The target is UPF0102 protein mma_0204 from Janthinobacterium sp.

Target sequence: MRLPAFLRPRTAKQLAGQAGEDQALIYLQQQGLQLLERNFRCKGGEIDLLMQDGKALVFVEVRMRSEKKFGGAAASIGTAKQKRLIIAAQIYLQRYSMPPPCRFDVIAFDDKEMTWLKNAIEA

Starting nanobody (VHH), numbered sequentially along the chain: QLQLVESGGGLVQAGGSMRLSCAASGSFNSPAMGWHRQAPGKQRELVAAIVISLPFPDDSVKGRFTISRDNTKNTVYLQMNSLKVEDTAVYYCARGSAGGSYGPDYWGQGTQVTVSS

Predicted complex (target, then binder):
């Protein structure tokens, strides 16, 4: 008898992704941001971390450093994830009659080094 | 340094229409742009904001004014329909702060809209 998907152990890839997201959240909270929601999902989009920085709504993408020095596949993957983030942000914003200031930030990991890139995605 | 230049203002009869444009010197670099207005003796007030592609008109102009943006032309528009004398004001384009600061961080110099009865 096979266990349902929600009872199965997470894969090594899922555990590594979750650990990076957890580290990003802890770091951003130490910088004074408040968590509003994790893993917001909608049709066509997803937000890894939704944070508040004072008055600002911050849509955060957590990203493993791509092998961009070797060419385009990682860049293509980043673009697709960026489009999904923008779609999700627009859906989330519909809950406001007049939304707060907002921005898109990236937390990038490179060999366990974490970089916070504020306002890194033009929408 | 970003520069915002409004155009399209002028004199219009009540009930008429007018389209304002706001040209930026470069990419907006912000999800949020807006139009504000200031009538004589009044405080400057938000008229409409656009965040990404979503319009958020103020209740006082909802149904009459439509904000839009074209990032390929670095331009924001305000389509004003069914204009009223009380819409007479200087209209300003503004960029919403991306860093969580208070209020817009860049303003245009404004364009006069005058609605005659």
């Amino acid at each position: 008898m096979r266990l349902p998907a929600f009872l199965r152990p997470r894969t090594a890839k899922q555990l590594a992704g979750q650990a990076g997201e957890d580290q990003a959240l802890i770091y951003l909270q130490q910088q004074g941001l408040q968590l509003l929601e994790r893993n917001f999902r909608c049709k066509g989009g997803e937000i890894d971390l939704l944070m508040q920085d004072g008055k600002a709504l911050v849509f955060v993408e957590v990203r493993m450093r791509s092998e961009k020095k070797f060419g385009g596949a990682a860049a293509s993957i980043g673009t697709a994830k960026q489009k999904r983030l923008i779609i999700a942000a627009q859906i989330y914003l519909q809950r406001y009659s007049m939304p707060p200031p907002c921005r898109f930030d990236v937390i990038a990991f490179d060999d366990k080094e974490m970089t916070w890139l504020k306002n890194a995605i033009e929408a | 340094q970003l520069q915002l230049v409004e155009s399209g203002g002028g004199l219009v009869q009540a009930g008429g229409s007018m389209r304002l444009s706001c040209a930026a010197s470069g990419s907006f670099n912000s999800p949020a742009m807006g139009w504000h207005r200031q009538a004589p003796g009044k405080q400057r007030e938000l008229v409409a904001a656009i965040v990404i592609s979503l319009p958020f008109p103020d209740d006082s102009v909802k149904g009459r004014f439509t904000i839009s943006r074209d990032n390929t032309k670095n331009t924001v528009y305000l389509q004003m329909n069914s204009l009223k004398v009380e819409d007479t004001a200087v209209y300003y384009c503004a960029r919403g702060s991306a860093g969580g600061s208070y209020g817009p961080d860049y303003w245009g110099q404004g364009t006069q809209v005058t609605v005659s009865s």

However plausible, the structures and binding effects described here are computed, not measured.

## Step 1: p.Ser53Tyr

The mutation p.Ser53Tyr replaces a CDR2 serine that hydrogen-bonds to target Gln90 through both backbone and side chain. Relative to the starting baseline, it is predicted to disfavor complex formation and is dropped. The variant cannot be placed reliably on the target, so crowding by the ring is only a guess.

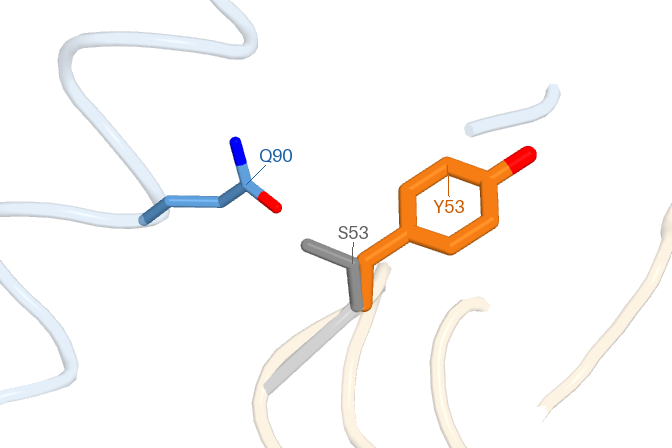
The p.Ser53Tyr site beside target Gln90, with the old side chain gray, the new one orange and target residues blue. Only one of the repeated predictions is pictured each time, with dashes for its possible hydrogen bonds; the text goes by what most predictions agree on, which may be fewer bonds.

## Step 2: p.Pro31Asn, p.Ala32Asn, p.Pro104Tyr

This step combines p.Pro31Asn and p.Ala32Asn in CDR1 with p.Pro104Tyr in CDR3. Binder Pro31 rests on target Cys102 and Phe104, while the other two make no lasting contact. The variant is predicted to be a far stronger binder and becomes the baseline.

Binder Asn31 stays against target Phe104 and hydrogen-bonds to the target backbone at Ile121 and Ala123. Binder Asn32 meets target Pro101 and bonds to the backbone of target Cys102. Binder Tyr104 finds no steady partner, and binder Ser53 loses its backbone bond. Amides suit exposed backbone, but no single mutation can be credited.

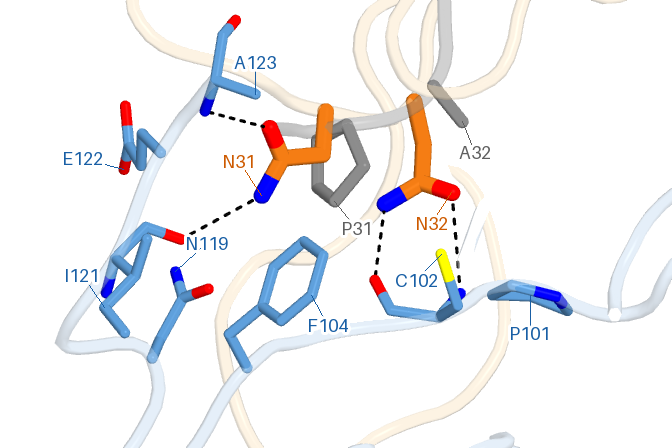
The p.Pro31Asn and p.Ala32Asn sites among target Pro101, Cys102, Phe104, Ile121 and Ala123.

## Step 3: p.Asn32Val

Here p.Asn32Val removes the amide that lies on target Pro101 and bonds to the backbone of target Cys102. Predicted association deteriorates sharply, so asparagine stays. The valine touches target Cys102 without a hydrogen bond, and binder Ile52 picks up target Ile86. Either the lost bond or valine's branched shape could be responsible.

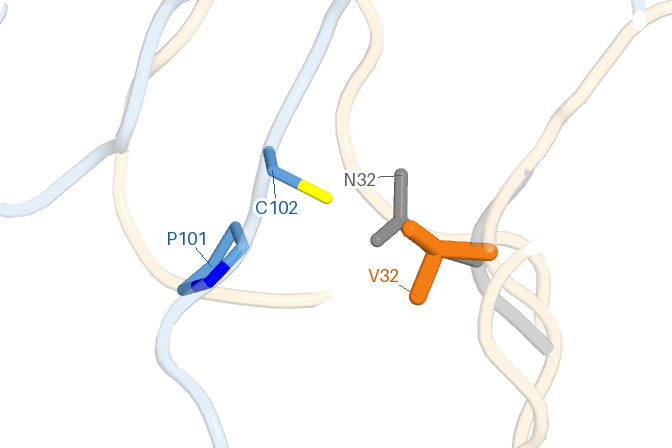
The p.Asn32Val site with target Pro101 and Cys102.

## Step 4: p.Tyr102Gly

In CDR3, p.Tyr102Gly removes a ring that only grazes target Lys55 and Pro101. Relative to the baseline, it is predicted to favor complex formation and is carried forward. Glycine grazes the same residues, so the contacts do not explain the gain. The loop may settle more easily without a bulky, little-used side chain.

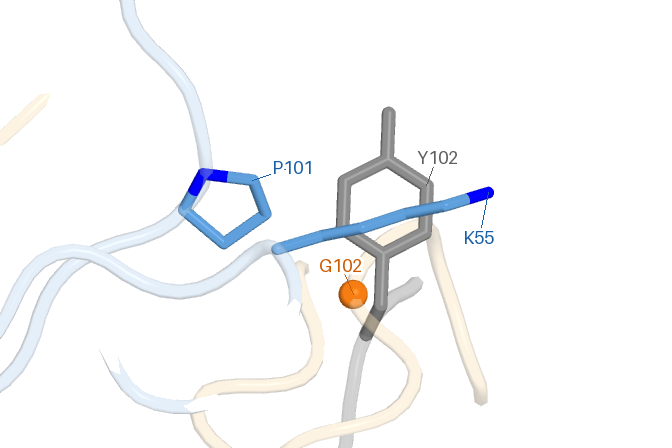
The p.Tyr102Gly site with target Lys55 and Pro101.

## Step 5: p.Asn32Val, p.Leu54Gly

This step pairs p.Asn32Val with p.Leu54Gly in CDR2. The asparagine engages target Pro101 and Cys102, and the leucine leans on target Gln90. The variant is predicted to be a far weaker binder than the baseline and is discarded. No dependable model of the complex emerges. Valine alone is costly in step 3, so the glycine's share is unknown.

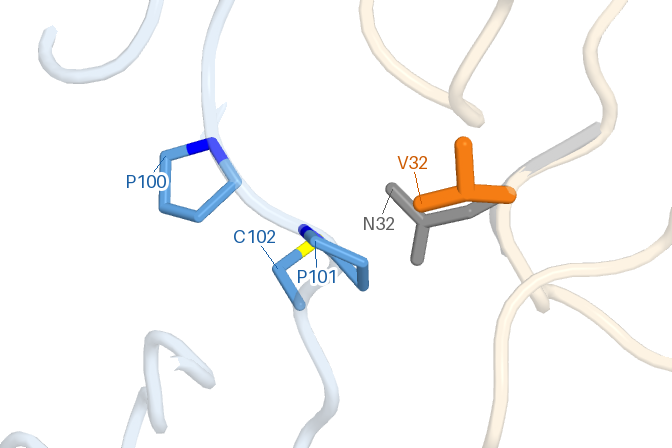
The p.Asn32Val site near target Pro100, Pro101 and Cys102, with the variant overlaid on the baseline's pose.

## Step 6: p.Asn32Ala

The mutation p.Asn32Ala returns the same asparagine, bonded to target Cys102, to the starting alanine. Predicted association seems to hold, and the baseline keeps asparagine. Alanine still touches target Pro101. Binder Asn29 gains a hydrogen bond to target Asn119, while binder Asn31 loses its bond to target Ile121. The bond from position 32 thus looks dispensable here, which points to shape as valine's problem.

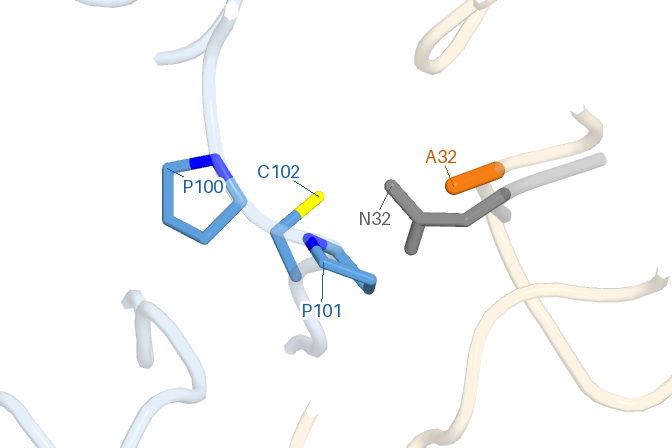
The p.Asn32Ala site with target Pro100, Pro101 and Cys102.

## Step 7: p.Asn29Arg

In CDR1, p.Asn29Arg lengthens a residue that just brushes target Glu122. It is predicted to leave complex formation essentially unaffected and is not kept. Arginine lies against that glutamate, but binder Asn31, Val51 and Ile52 lose packing with target Phe104, Pro99 and Leu93, respectively. The gain and losses may cancel.

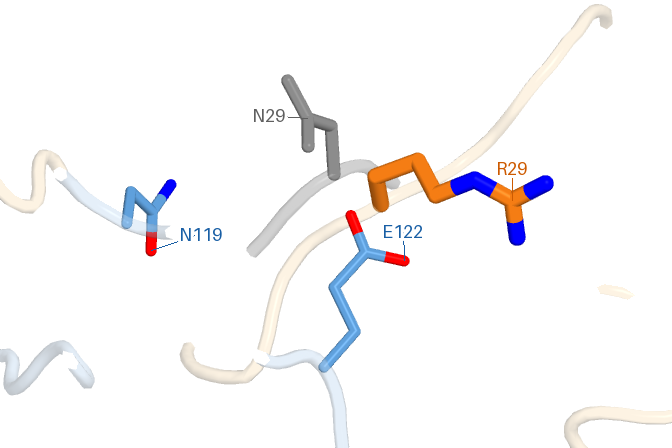
The p.Asn29Arg site with target Asn119 and Glu122.

## Step 8: p.Ala98Tyr, p.Gly102Trp

Two aromatics enter CDR3 through p.Ala98Tyr and p.Gly102Trp. The alanine holds target Arg103 by packing and a backbone hydrogen bond, and the glycine skims target Lys55 and Pro101. The variant is predicted to be a weaker binder than the baseline and is dropped.

Tyrosine keeps the alanine's contacts and adds target Asn119, while tryptophan covers target Lys55, Pro100 and Pro101. However, binder Gly100 loses its backbone bond with target Lys55, suggesting that the added bulk displaces the loop.

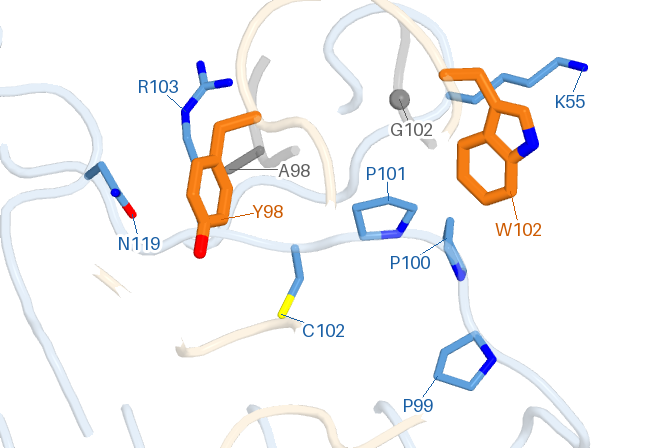
The p.Ala98Tyr and p.Gly102Trp sites among target Lys55, Pro100, Pro101, Arg103 and Asn119.

## Step 9: p.Asn31Leu, p.Ser53Gly

Together, p.Asn31Leu and p.Ser53Gly remove two polar side chains. The asparagine touches target Phe104 and bonds to target Ile121 and Ala123, and the serine bonds to target Gln90. With both mutations, predicted association improves, and the pair joins the baseline.

Leucine nestles against target Phe104 and Ala123, while glycine hardly reaches target Gln90. Binder Ile52 trades packing against that glutamine for a backbone hydrogen bond and gains target Phe59. Binder Val51 gains target Cys102, though binder Gly100 loses its bond to target Lys55. A closer hydrophobic fit probably outweighs the lost bonds, but the mutations are not tested separately.

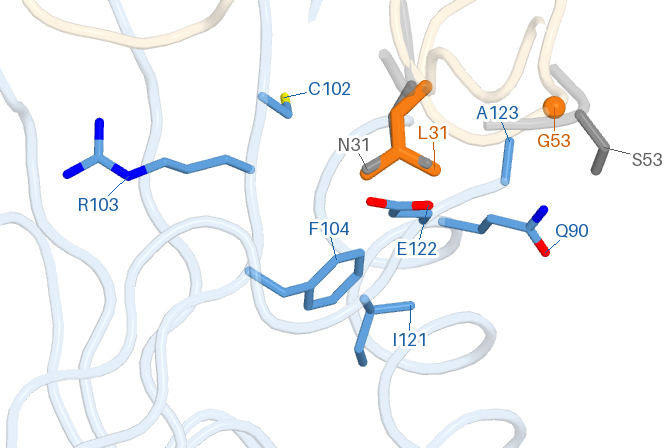
The p.Asn31Leu and p.Ser53Gly sites among target Gln90, Phe104, Ile121 and Ala123.

## Step 10: p.Gly102Pro

The mutation p.Gly102Pro stiffens CDR3 where glycine lightly touches target Lys55. It is predicted to leave complex formation about unchanged, so glycine remains. Proline sits against target Lys55 and Ala56 with no evident benefit, but its tolerance suggests that glycine's flexibility is not essential.

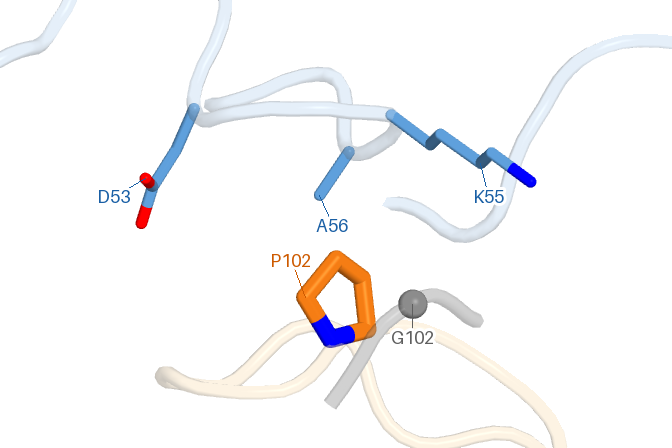
The p.Gly102Pro site with target Asp53, Lys55 and Ala56.

## Step 11: p.Leu31Tyr

Here p.Leu31Tyr enlarges the residue seated on target Phe104 and Ala123. This variant is predicted to be a weaker binder than the baseline, and leucine stays. Tyrosine leaves both partners and only brushes target Asn119. Some contacts form elsewhere, but binder Asn32, Ile52 and Ala98 each lose packing. The ring probably fits poorly and shifts the interface.

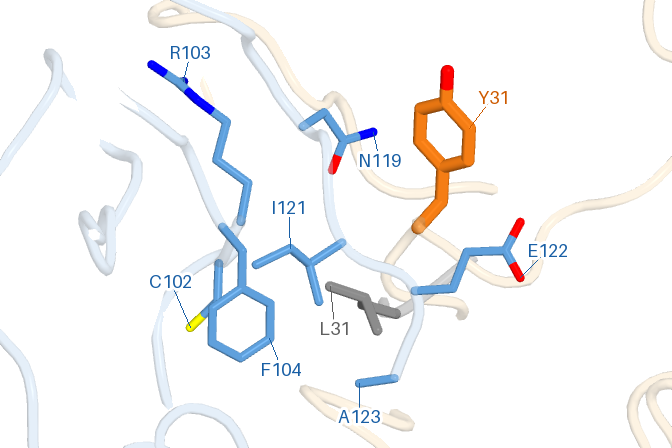
The p.Leu31Tyr site near target Phe104, Asn119 and Ala123.

## Step 12: p.Asn32Asp, p.Gly99Tyr, p.Tyr104Val

This step combines p.Asn32Asp, p.Gly99Tyr and p.Tyr104Val. Binder Asn32 engages target Pro101 and Cys102; in CDR3, Gly99 skims target Asp53, Ala56 and Arg103, and binder Tyr104 has no lasting contact. Predicted association deteriorates greatly, and none is kept.

Aspartate retains the hydrogen bond but loses the packing. The new tyrosine reaches target Arg103, Lys118 and Asn119, and valine stays unengaged. A charge beside the target backbone may be costly, though either CDR3 mutation could also contribute.

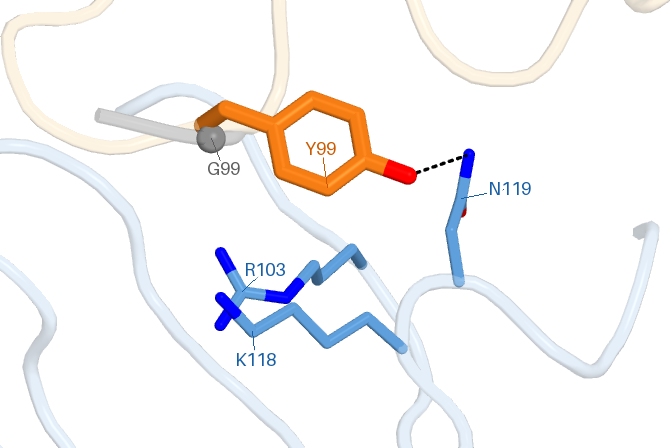
The p.Gly99Tyr site with target Arg103, Lys118 and Asn119.

## Step 13: p.Leu31Asn, p.Asn32Ala, p.Phe56Ile

The mutations p.Leu31Asn and p.Asn32Ala alter the CDR1 pair covering target Pro101, Cys102, Phe104 and Ala123, while p.Phe56Ile replaces a CDR2 ring lying on target Leu93, Met98 and Pro99. The variant is predicted to be a far weaker binder, so the baseline stands.

Binder Asn31 regains its bonds to the target backbone, binder Ala32 keeps only target Pro101, and isoleucine misses target Leu93. New polar contacts, including a salt bridge from binder Arg69 to target Glu122, apparently cannot offset the thinner hydrophobic packing.

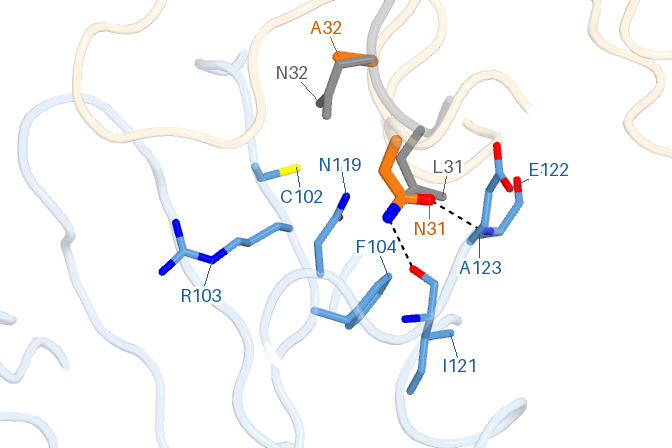
The p.Leu31Asn and p.Asn32Ala sites among target Cys102, Phe104, Ile121, Glu122 and Ala123.

## Step 14: p.Leu31Phe, p.Leu54Tyr

With p.Leu31Phe and p.Leu54Tyr, rings replace one leucine on target Phe104 and Ala123 and another on target Gln90. The pair is predicted to strongly disfavor complex formation and is discarded. Phenylalanine adds target Ile121 and Glu122, while tyrosine moves from target Gln90 to Gln94. The contacts do not clearly explain the loss, although either ring may be too bulky.

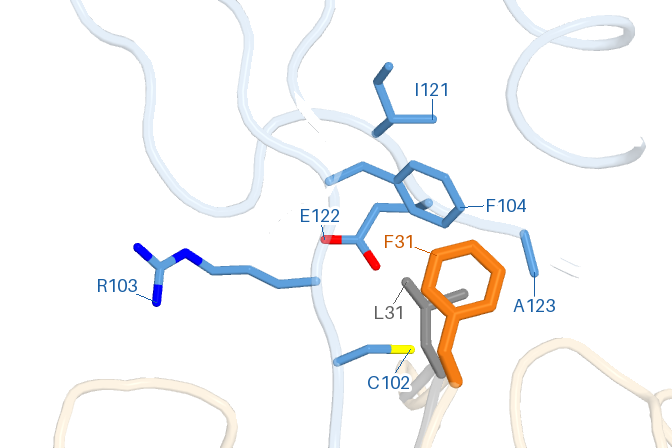
The p.Leu31Phe site near target Phe104, Ile121, Glu122 and Ala123.

## Step 15: p.Asn32Gly, p.Phe56Ile, p.Pro57Tyr

This step joins p.Asn32Gly, p.Phe56Ile and p.Pro57Tyr. The asparagine bonds to target Cys102, the phenylalanine covers target Leu93, Met98 and Pro99, and the CDR2 proline grazes target Ser97 and Met98. Predicted association deteriorates severely, and the baseline is retained. The modelled complex is too uncertain to read contacts from. Lost packing and altered loop shapes are both possible causes.

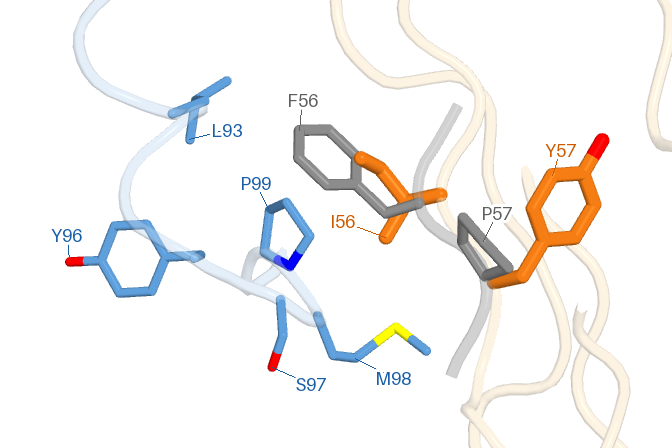
The p.Phe56Ile and p.Pro57Tyr sites near target Leu93, Ser97, Met98 and Pro99.

## Step 16: p.Leu54Lys, p.Gly99Gln

Here p.Leu54Lys replaces the leucine on target Gln90, and p.Gly99Gln the glycine skimming target Asp53, Ala56 and Arg103. They are predicted to leave complex formation roughly unaffected and are not adopted. Lysine keeps the leucine's contact, probably through its aliphatic stem, and the new glutamine makes only glancing contacts. Both sites seem to accept flexible polar side chains.

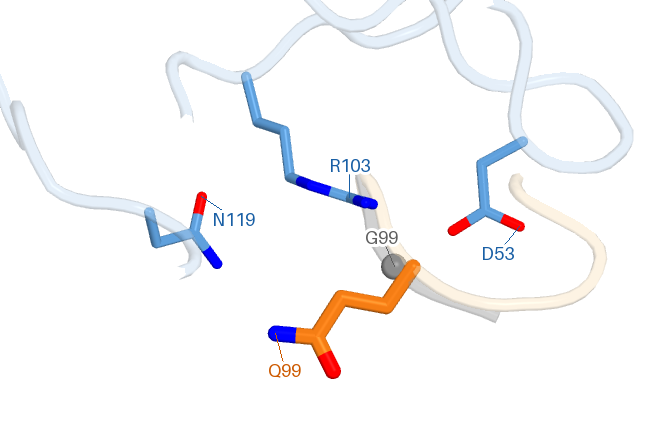
The p.Gly99Gln site with target Asp53, Arg103 and Asn119.

## Step 17: p.Leu31His

The mutation p.Leu31His puts a polar ring where leucine meets target Phe104 and Ala123. The variant is predicted to be a weaker binder than the baseline and is dropped. Histidine keeps both contacts, adds target Glu122 and bonds to the target backbone at Ile121 and Ala123, but binder Ile52 loses target Phe59. Aliphatic fit seems to matter more here than extra hydrogen bonds.

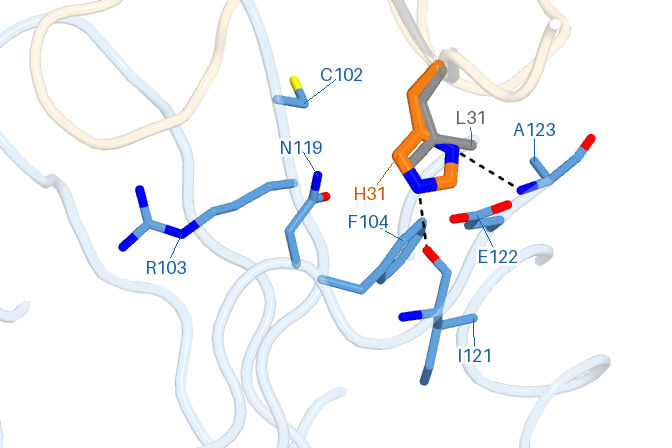
The p.Leu31His site near target Phe104, Ile121, Glu122 and Ala123.

## Step 18: p.Ser97Pro, p.Tyr104Pro

In CDR3, p.Ser97Pro and p.Tyr104Pro replace two residues without lasting target contacts. Predicted association deteriorates, and neither is kept. Binder Pro97 meets target Pro101 and binder Pro104 stays unengaged, while binder Ala98 loses its packing with target Arg103. The prolines may constrain the loop unfavorably.

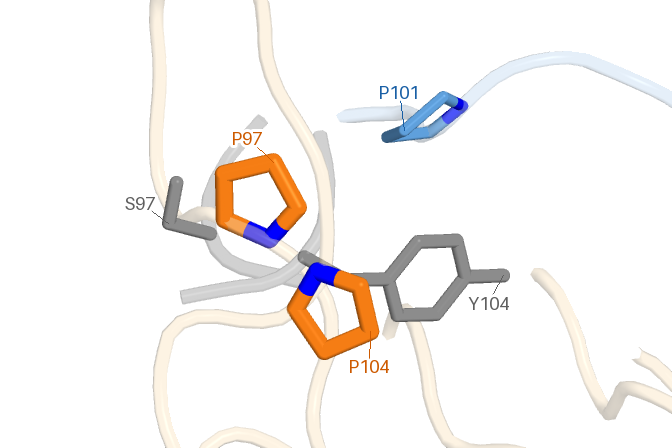
The p.Ser97Pro and p.Tyr104Pro sites with target Pro101.

## The resulting design

The best design overall is the step 9 variant, which is predicted to bind far better than the start. It differs from the start by p.Pro31Leu, p.Ala32Asn, p.Ser53Gly, p.Tyr102Gly and p.Pro104Tyr, and its interface is modelled with confidence.

Its sequence: QLQLVESGGGLVQAGGSMRLSCAASGSFNSLNMGWHRQAPGKQRELVAAIVIGLPFPDDSVKGRFTISRDNTKNTVYLQMNSLKVEDTAVYYCARGSAGGSGGYDYWGQGTQVTVSS

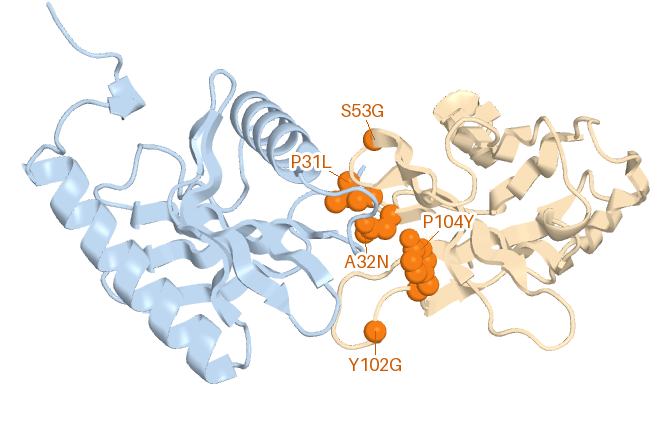
The whole final complex, with the target pale blue, the binder pale orange and side chains that differ from the start as orange spheres.

The predictions favor a largely hydrophobic interface secured by hydrogen bonds involving backbone. Binder Val51, Ile52 and Phe56, with framework Leu46, cover target Phe59, Leu93, Met98, Pro99, Cys102 and Phe104. The backbones of binder Ile52 and Ala98 bond to target Gln90 and Arg103, respectively. In CDR1, the preference is for leucine at 31, against target Phe104 and Ala123, and asparagine at 32, against target Pro101 and Cys102, although alanine at 32 does about as well when tested alone.

Elsewhere on the binder, the predictions favor glycine or proline at 102 and glycine at 53 alongside Leu31, and they tolerate leucine or lysine at 54. They argue against valine at 32, aromatic rings at 31, 53 and 102, and paired prolines at 97 and 104. Replacing binder Phe56 also looks risky, though that evidence comes only from combined mutations.